The starting design is a nanobody of 126 residues, modelled against a largely helical face of its target, glutaredoxin.

Target sequence: MSQVVVYSSDWCPYCMRAKALLEKKGVAFEEIKVDGKPQVRAEMAQKAGRTSVPQIWIGTRHIGGCDDLFALERAGKLDALLSA

Starting nanobody: QVQLVESGGGLVQAGGSLRLSCAASGLADDDYVPAWFRRAPGKEREFVAAISWLGTLIYYADSVKGRFTISRDHAKNTVSLQMNSLRPEDTAVYYCAAILIYPEDDNSDLDDIIYWGQGTRVTVSA

Here is the predicted structure of the unmutated complex.
């Protein structure tokens, strides 16, 4: 069972969309808010290679943002990653 | 076709309450995250509240926490915003929004995944 981590901000439709998918699959995730936290945002940018939210990890695997998560879902690959 | 129709706006004294409602059509109840935004005179549109389909993820802007409550009625495919302890700073046009969850198109642009209502005006007099 892989740990899911989502970096997000409060106003972020893509973040809400990504989290809604995880909710519908019954997946628990750790949410790390970046609002008002420049050190946390810098940590995300360094780990992800990107400055935008959301950024999603499943275990040690960096999935990417909302579009990347949904691409895996459309390809039928997300469930296997979540259960690995 | 997707339509979002807001209602419940109006004029109210500071300290008072209003309940906004948004009826969605053309969207399945579980295909979107409903949200409320507002635009005050001379300002940009700002986020107010959102609620996930199961209701386990509920979001509020800091300026409205403890005063506003978002809820949804799955049977009627509606979302409501209960606004209590209103302040003159809450004066704005309030917009219902629907953020699509399921990708059926290329959806790389934010404007392609959010549907907006026409807005309902709320005026809070001192």
């Amino acid at each position: 069972m892989s740990q899911v981590v989502v970096y997000s901000s409060d106003w972020c439709p893509y973040c809400m969309r990504a989290k809604a998918l995880l909710e519908k699959k019954g997946v628990a995730f750790e949410e790390i808010k970046v609002d008002g936290k420049p050190q946390v945002r810098a940590e995300m940018a360094q780990k992800a290679g990107r400055t935008s939210v959301p950024q999603i990890w499943i275990g040690t695997r960096h999935i990417g943002g909302c579009d990347d998560l949904f691409a895996l879902e459309r390809a039928g690959k997300l469930d296997a990653l979540l259960s690995a | 076709q997707v339509q979002l129709v807001e209602s419940g706006g109006g004029l109210v004294q500071a300290g008072g309450s209003l309940r906004l409602s948004c009826a969605a059509s053309g969207l399945a109840d579980d295909d979107y995250v409903p949200a409320w935004f507002r635009r005050a005179p001379g300002k940009e549109r700002e986020f107010v509240a959102a609620i996930s389909w199961l209701g386990t993820l509920i979001y509020y802007a800091d300026s409205v926490k403890g005063r506003f409550t978002i809820s949804r009625d799955h049977a009627k495919n509606t979302v409501s915003l209960q606004m209590n302890s209103l302040r003159p700073e809450d004066t704005a046009v309030y917009y219902c929004a629907a953020i699509l969850i399921y990708p059926e198109d290329d959806n790389s642009d934010l404007d392609d995944i959010i549907y907006w209502g026409q807005g309902t005006r709320v005026t809070v007099s001192a």

The binder's CDR2 loop lies along the helix carrying target Met16, Lys19 and Glu23, while CDR3 covers target Pro13, Tyr14 and Arg17 and reaches Phe70. At the margins, framework Phe47 rests on target Trp11 and Met16, and Asp30 in CDR1 forms a salt bridge with target Lys24. Residues are numbered sequentially, without an antibody scheme. Every structure and every effect on binding here is computed rather than measured.

What happens when the CDR3 mutations N107Y and I113R are made together? Binder Asn107 only grazes target Tyr14, Arg17, Asp67 and Arg74, while Ile113 rests against Tyr14. The variant is a poorer predicted binder and is set aside. It has no reliable pose, so neither mutation can be singled out.

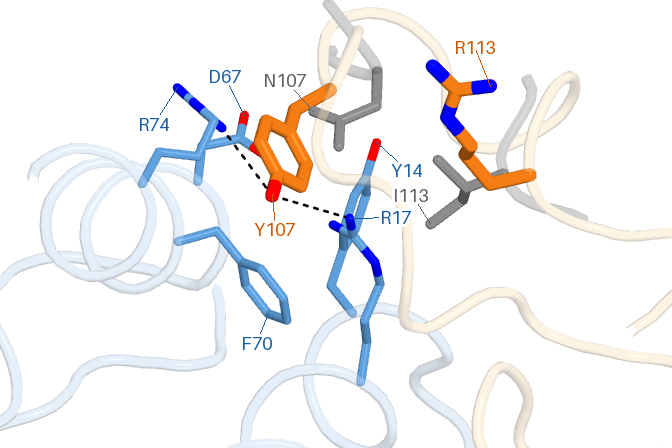
N107Y and I113R near target Tyr14, Arg17, Asp67, Phe70 and Arg74, with old side chains gray, new ones orange and target residues blue. Here and below, any dashes link polar atoms that lie close in one sampled model; the text follows the consensus of the predictions, so the two can differ.

How does A50W fare in CDR2, where the small Ala50 touches target Met16? Predicted affinity rises, and this variant becomes the working design, the base for further mutations. Trp50 lies against both Met16 and Lys19, and binder Tyr59 trades target Met16 for a hydrogen bond to Glu31, although the Asp30 salt bridge is lost. The broad indole ring probably covers nonpolar surface that alanine cannot reach.

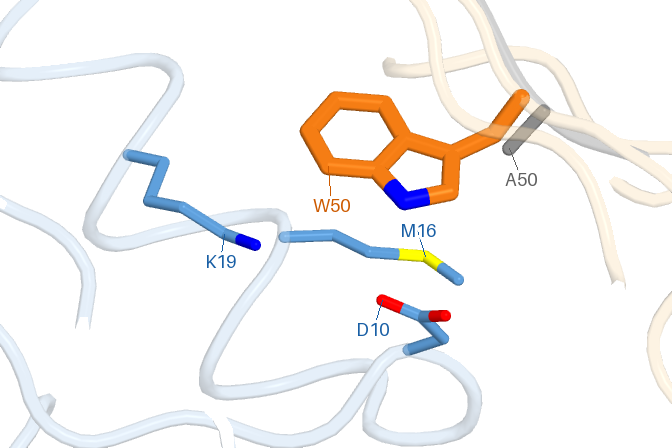
A50W beside target Asp10, Met16 and Lys19.

What does Y59F do, given that Tyr59 in CDR2 leans on target Lys19, Glu31 and Lys33 and hydrogen-bonds to Glu31? It is predicted to destabilize the complex, so tyrosine stays. No dependable pose emerges, but phenylalanine lacks only the hydroxyl, which suggests that this group's hydrogen bonding matters.

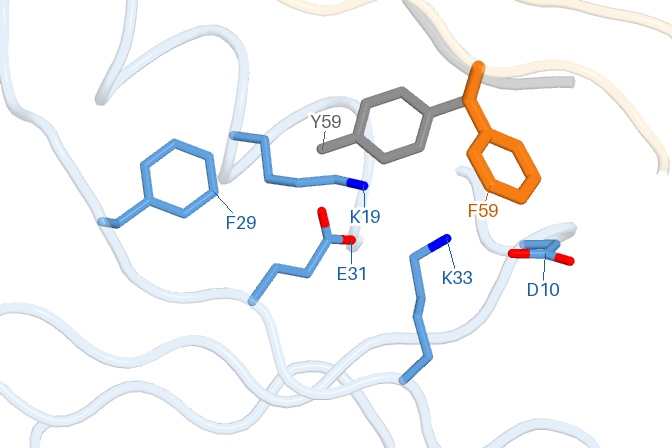
Y59F among target Asp10, Lys19, Phe29, Glu31 and Lys33.

And P103N, which replaces a CDR3 proline lying against target Arg17? Predicted affinity is about the same, and the working design keeps proline. Asn103 hydrogen-bonds to Arg17 and the binder's Asp30 salt bridge returns, so the new contacts may simply be worth about as much as the old packing.

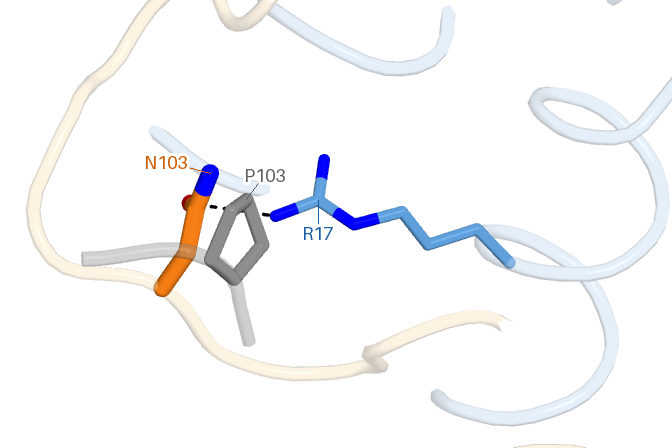
P103N next to target Arg17.

What follows from combining V33N in CDR1 with L110W in CDR3? Binder Val33 just brushes target Met16 and Ala20, and Leu110 sits on target Pro13 and Tyr14. Predicted affinity falls sharply, and the pair is dropped. There is no trustworthy pose to inspect. A polar amide near nonpolar residues could be responsible, as could an oversized ring at position 110.

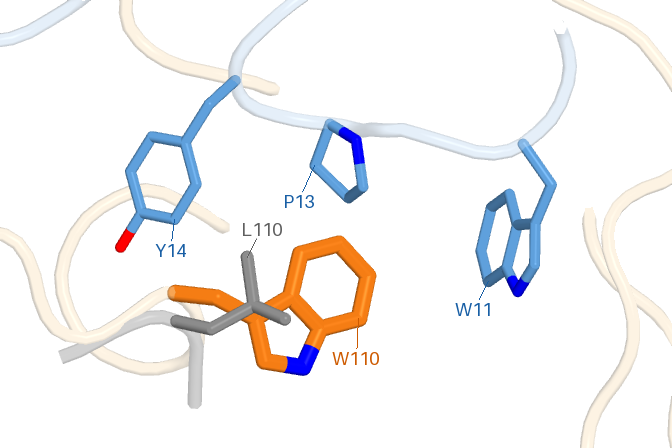
L110W with target Trp11, Pro13 and Tyr14.

How about V33I alone, at that same valine on the fringe of target Met16 and Ala20? This mutation is predicted to stabilize the complex and joins the working design. Ile33 now packs against both residues. Its extra carbon plausibly closes a small gap while keeping valine's branched, nonpolar character.

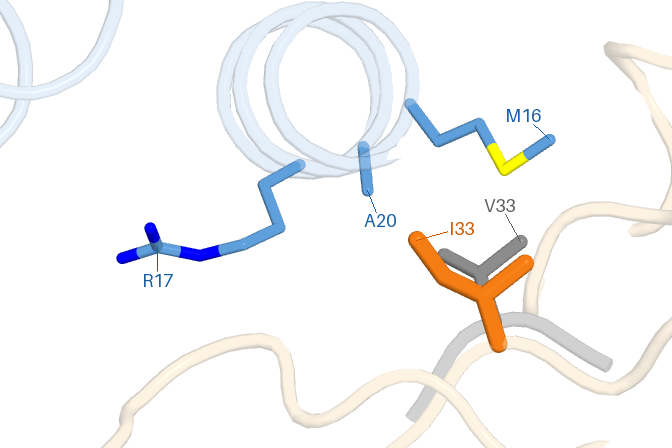
V33I beside target Met16, Arg17 and Ala20.

What comes of S52R, where Ser52 in CDR2 hydrogen-bonds to target Glu23? The variant is a far poorer predicted binder and is discarded. Arginine might seem a natural partner for glutamate, yet the complex cannot be modelled with confidence. A likely reading is that a short hydroxyl side chain fits where a long one has no room.

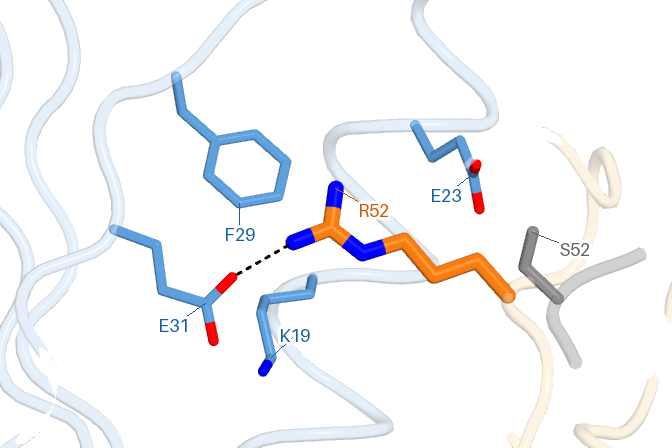
S52R near target Lys19, Glu23, Phe29 and Glu31.

Do L54R and P103W together shift the balance? Binder Leu54 lies against target Glu23 and bonds to it through the backbone, while Pro103 rests on target Arg17. The pair is expected to hurt and is not kept. Arg54 preserves the Glu23 contacts and adds a hydrogen bond to the backbone of target Lys24, but Trp103 only skims Arg17 and Arg74. Lost contact with Arg17 may outweigh the new bond, though the two effects cannot be separated.

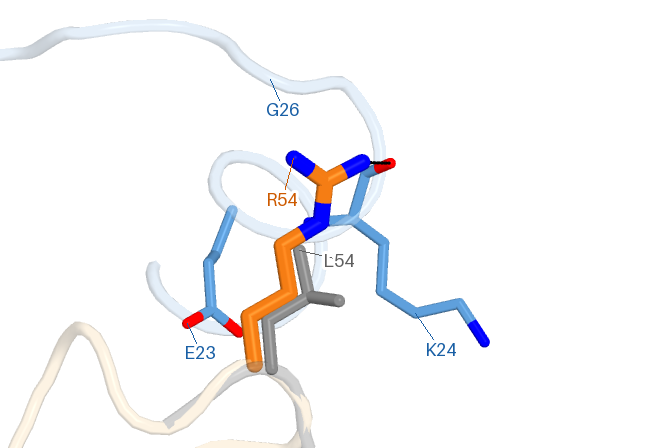
L54R with target Glu23, Lys24 and Gly26.

What is the effect of S52F with G55L, both in CDR2? Ser52 has its hydrogen bond to target Glu23, which Gly55 scarcely reaches. Predicted affinity falls, leaving the working design unchanged. Phe52 presses against Glu23 without the hydrogen bond, and Leu55 stays at the edge. Giving a carboxylate a nonpolar ring in place of a hydroxyl is probably costly, and losing glycine could also strain the loop.

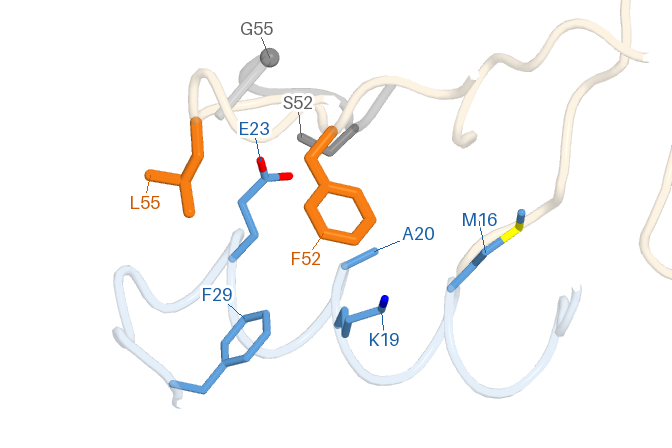
S52F and G55L near target Met16, Lys19, Ala20, Glu23 and Phe29.

Where does S52K with L110I lead, changing both the serine bonded to target Glu23 and the leucine on target Pro13 and Tyr14? The combination is predicted to destabilize the complex greatly and is rejected. With no credible pose, the blame cannot be divided. Still, the result fits the idea that position 52 has little room for larger side chains, even ones of complementary charge.

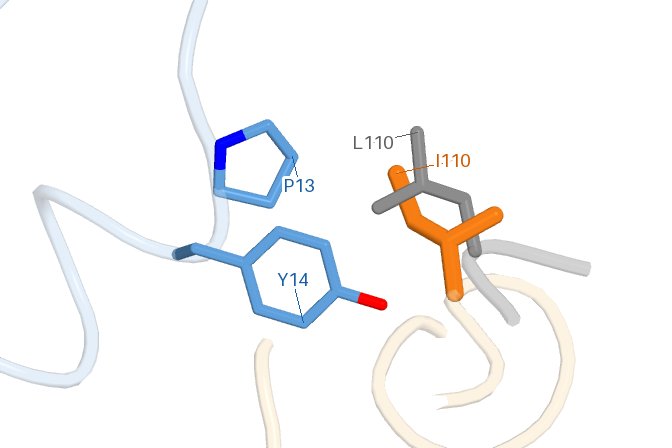
L110I beside target Pro13 and Tyr14.

How do I101Q and I113L play out in CDR3? Binder Ile101 contacts target Ala20 and Phe70 and bonds through its backbone to Arg17, while Ile113 by now only grazes target Pro13, Tyr14 and Arg17. The variant is a better predicted binder, and both mutations are carried forward. Gln101 keeps the backbone bond and adds a hydrogen bond to Arg17's own backbone, and Leu113 settles against Tyr14. The gain could come from the amide's bond, from leucine's different branching, or from both.

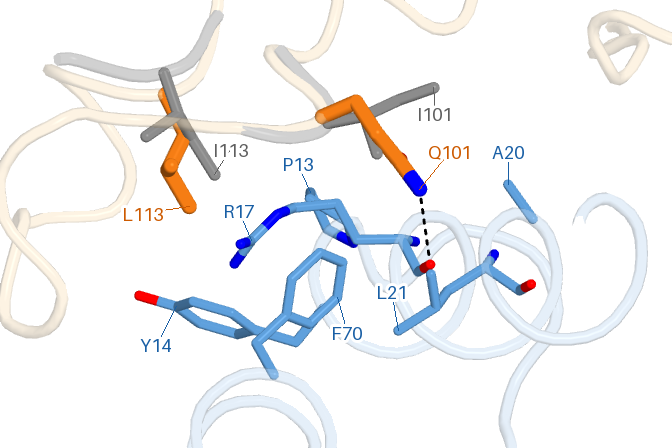
I101Q and I113L among target Pro13, Tyr14, Arg17, Ala20, Leu21 and Phe70.

What about W53Y, at a CDR2 tryptophan in marginal contact with target Glu23? It is expected to help and enters the working design. Tyr53 hardly touches Glu23 either, so its own contacts do not explain the gain. Elsewhere, binder Tyr102 acquires a hydrogen bond to target Lys24, which may reflect an indirect adjustment of the loops.

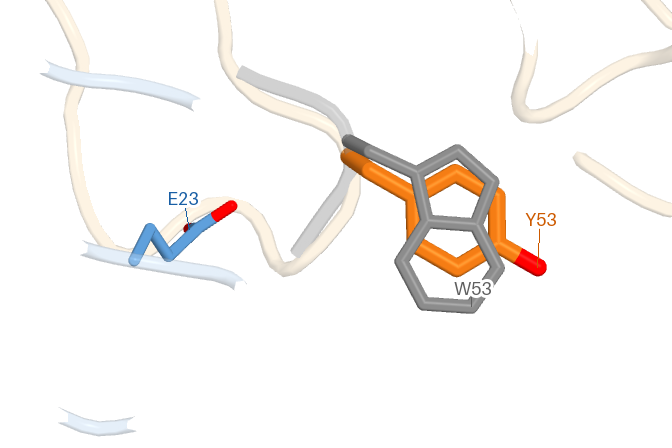
W53Y next to target Glu23.

What results from D109I, where Asp109 in CDR3 lightly brushes target Tyr14? Predicted affinity holds roughly steady, and aspartate is retained. Ile109 is just as peripheral, which probably explains why exchanging a charge for a hydrocarbon matters so little.

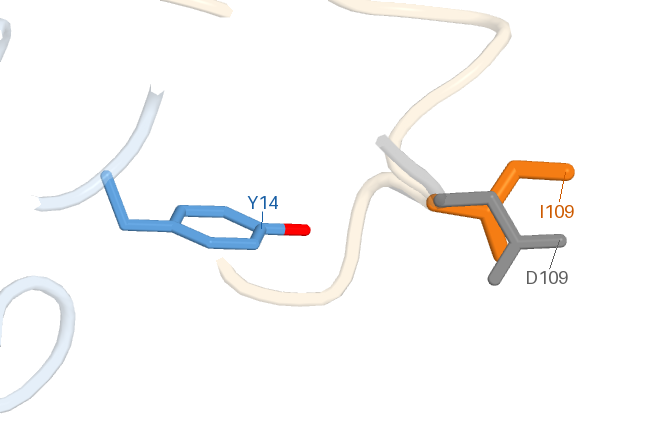
D109I next to target Tyr14.

How does the working design respond to W50A, which returns alanine to where Trp50 covers target Met16 and Lys19? Predicted affinity falls, so tryptophan remains. Ala50 reaches only Met16, and binder Tyr59 gives up target Glu31 and again touches Met16. This mirrors the earlier change and suggests that Trp50 both supplies packing and positions Tyr59.

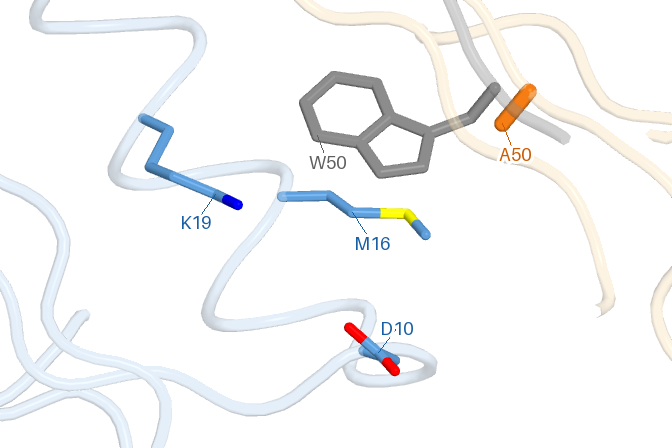
W50A beside target Asp10, Met16 and Lys19.

What if W50Y is paired with L57F? Trp50 lies on target Met16 and Lys19, and Leu57, also in CDR2, on target Lys19 and Phe29. These mutations are expected to hurt badly, and neither is adopted. Tyr50 keeps Met16 and hydrogen-bonds to Lys19, while Phe57 meets Glu23 and Phe29. Binder positions 50, 57 and 59 all stop packing against Lys19, so the pair may fail by uncovering the lysine's hydrocarbon stem.

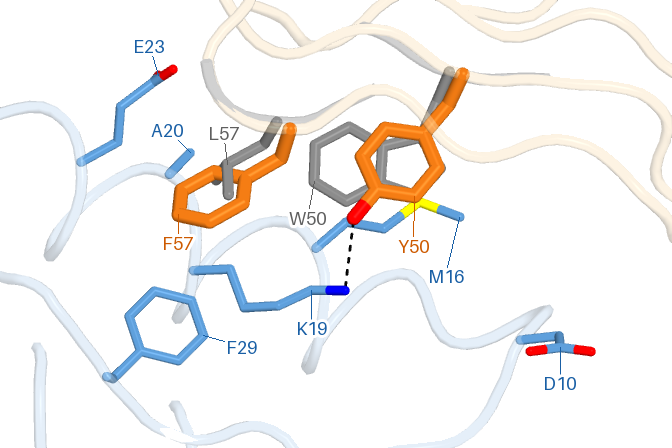
W50Y and L57F among target Asp10, Met16, Lys19, Ala20, Glu23 and Phe29.

What does Y59H bring, with binder Tyr59 now both touching and hydrogen-bonding to target Lys19 and Glu31? The result is a poorer predicted binder, and tyrosine is kept. His59 lies against target Asp10 instead. Histidine is polar but shorter, so, like phenylalanine, it presumably cannot put a bonding group where the tyrosine hydroxyl sits.

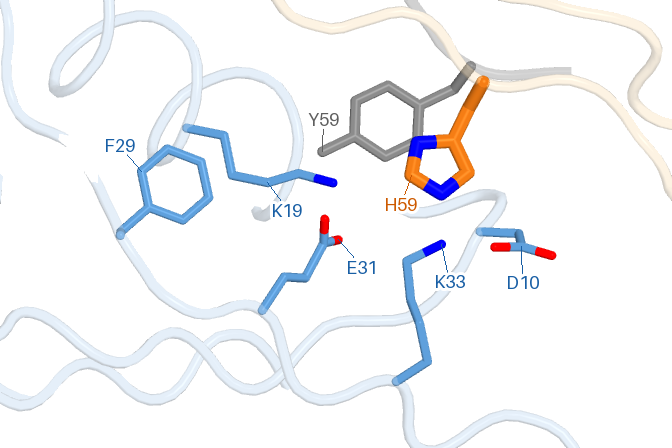
Y59H among target Asp10, Lys19, Phe29, Glu31 and Lys33.

How does D106A turn out, given that Asp106 in CDR3 forms a salt bridge with target Arg74? Predicted affinity is essentially unchanged, and the working design keeps aspartate. Ala106 makes only faint contact with Arg74. The bridge may contribute little because pairing the charges only just repays the cost of taking them from water.

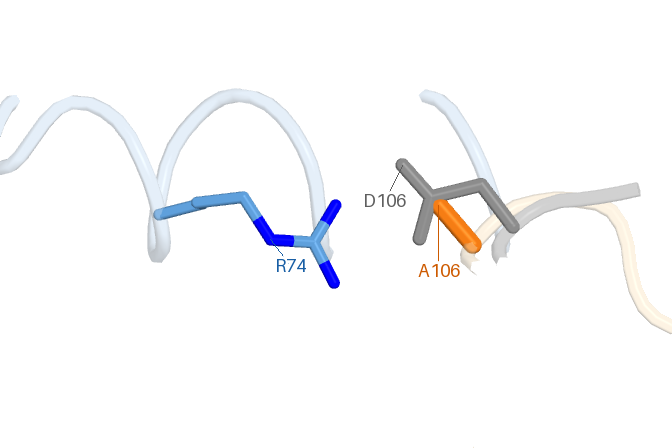
D106A next to target Arg74.

The best design overall carries V33I, A50W, W53Y, I101Q and I113L. It is a far better predicted binder than the starting nanobody, and its interface is modelled with moderate confidence.

Final sequence: QVQLVESGGGLVQAGGSLRLSCAASGLADDDYIPAWFRRAPGKEREFVAWISYLGTLIYYADSVKGRFTISRDHAKNTVSLQMNSLRPEDTAVYYCAAILQYPEDDNSDLDDLIYWGQGTRVTVSA

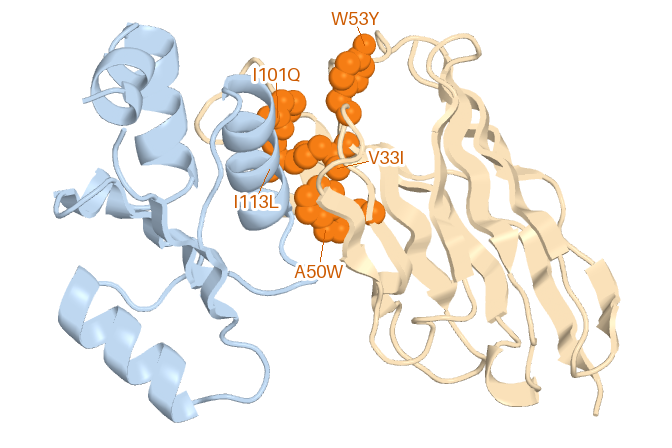
The whole final complex, with the target pale blue, the binder pale orange and side chains that differ from the start as orange spheres.

Against glutaredoxin, the predictions favor close nonpolar packing along the helix bearing target Met16, Lys19 and Ala20. The binder supplies it with isoleucine at 33, a large tryptophan ring at 50 and leucine at 57. Beside that patch, they favor well-placed hydroxyls for the target's glutamates: a small serine at binder position 52 for Glu23, and tyrosine at 59 for Glu31 and Lys19. Tyrosine is also preferred to tryptophan at 53, for reasons that remain unclear.

In CDR3, the favored arrangement holds target Arg17 with hydrogen bonds from binder Leu100 and Gln101, and covers target Pro13 and Tyr14 with Leu110 and Leu113. Gln101 and Leu113 are supported only as a pair, and Leu110 is only ever changed alongside another residue. The single mutations at binder positions 103, 106 and 109 make little predicted difference, even when a salt bridge is lost.

The predictions argue against bulky side chains at binder position 52, even positively charged ones, against shrinking Trp50, and against giving up the hydroxyl of Tyr59. They also advise caution about any new hydrogen bond that comes with a loss of packing around target Lys19.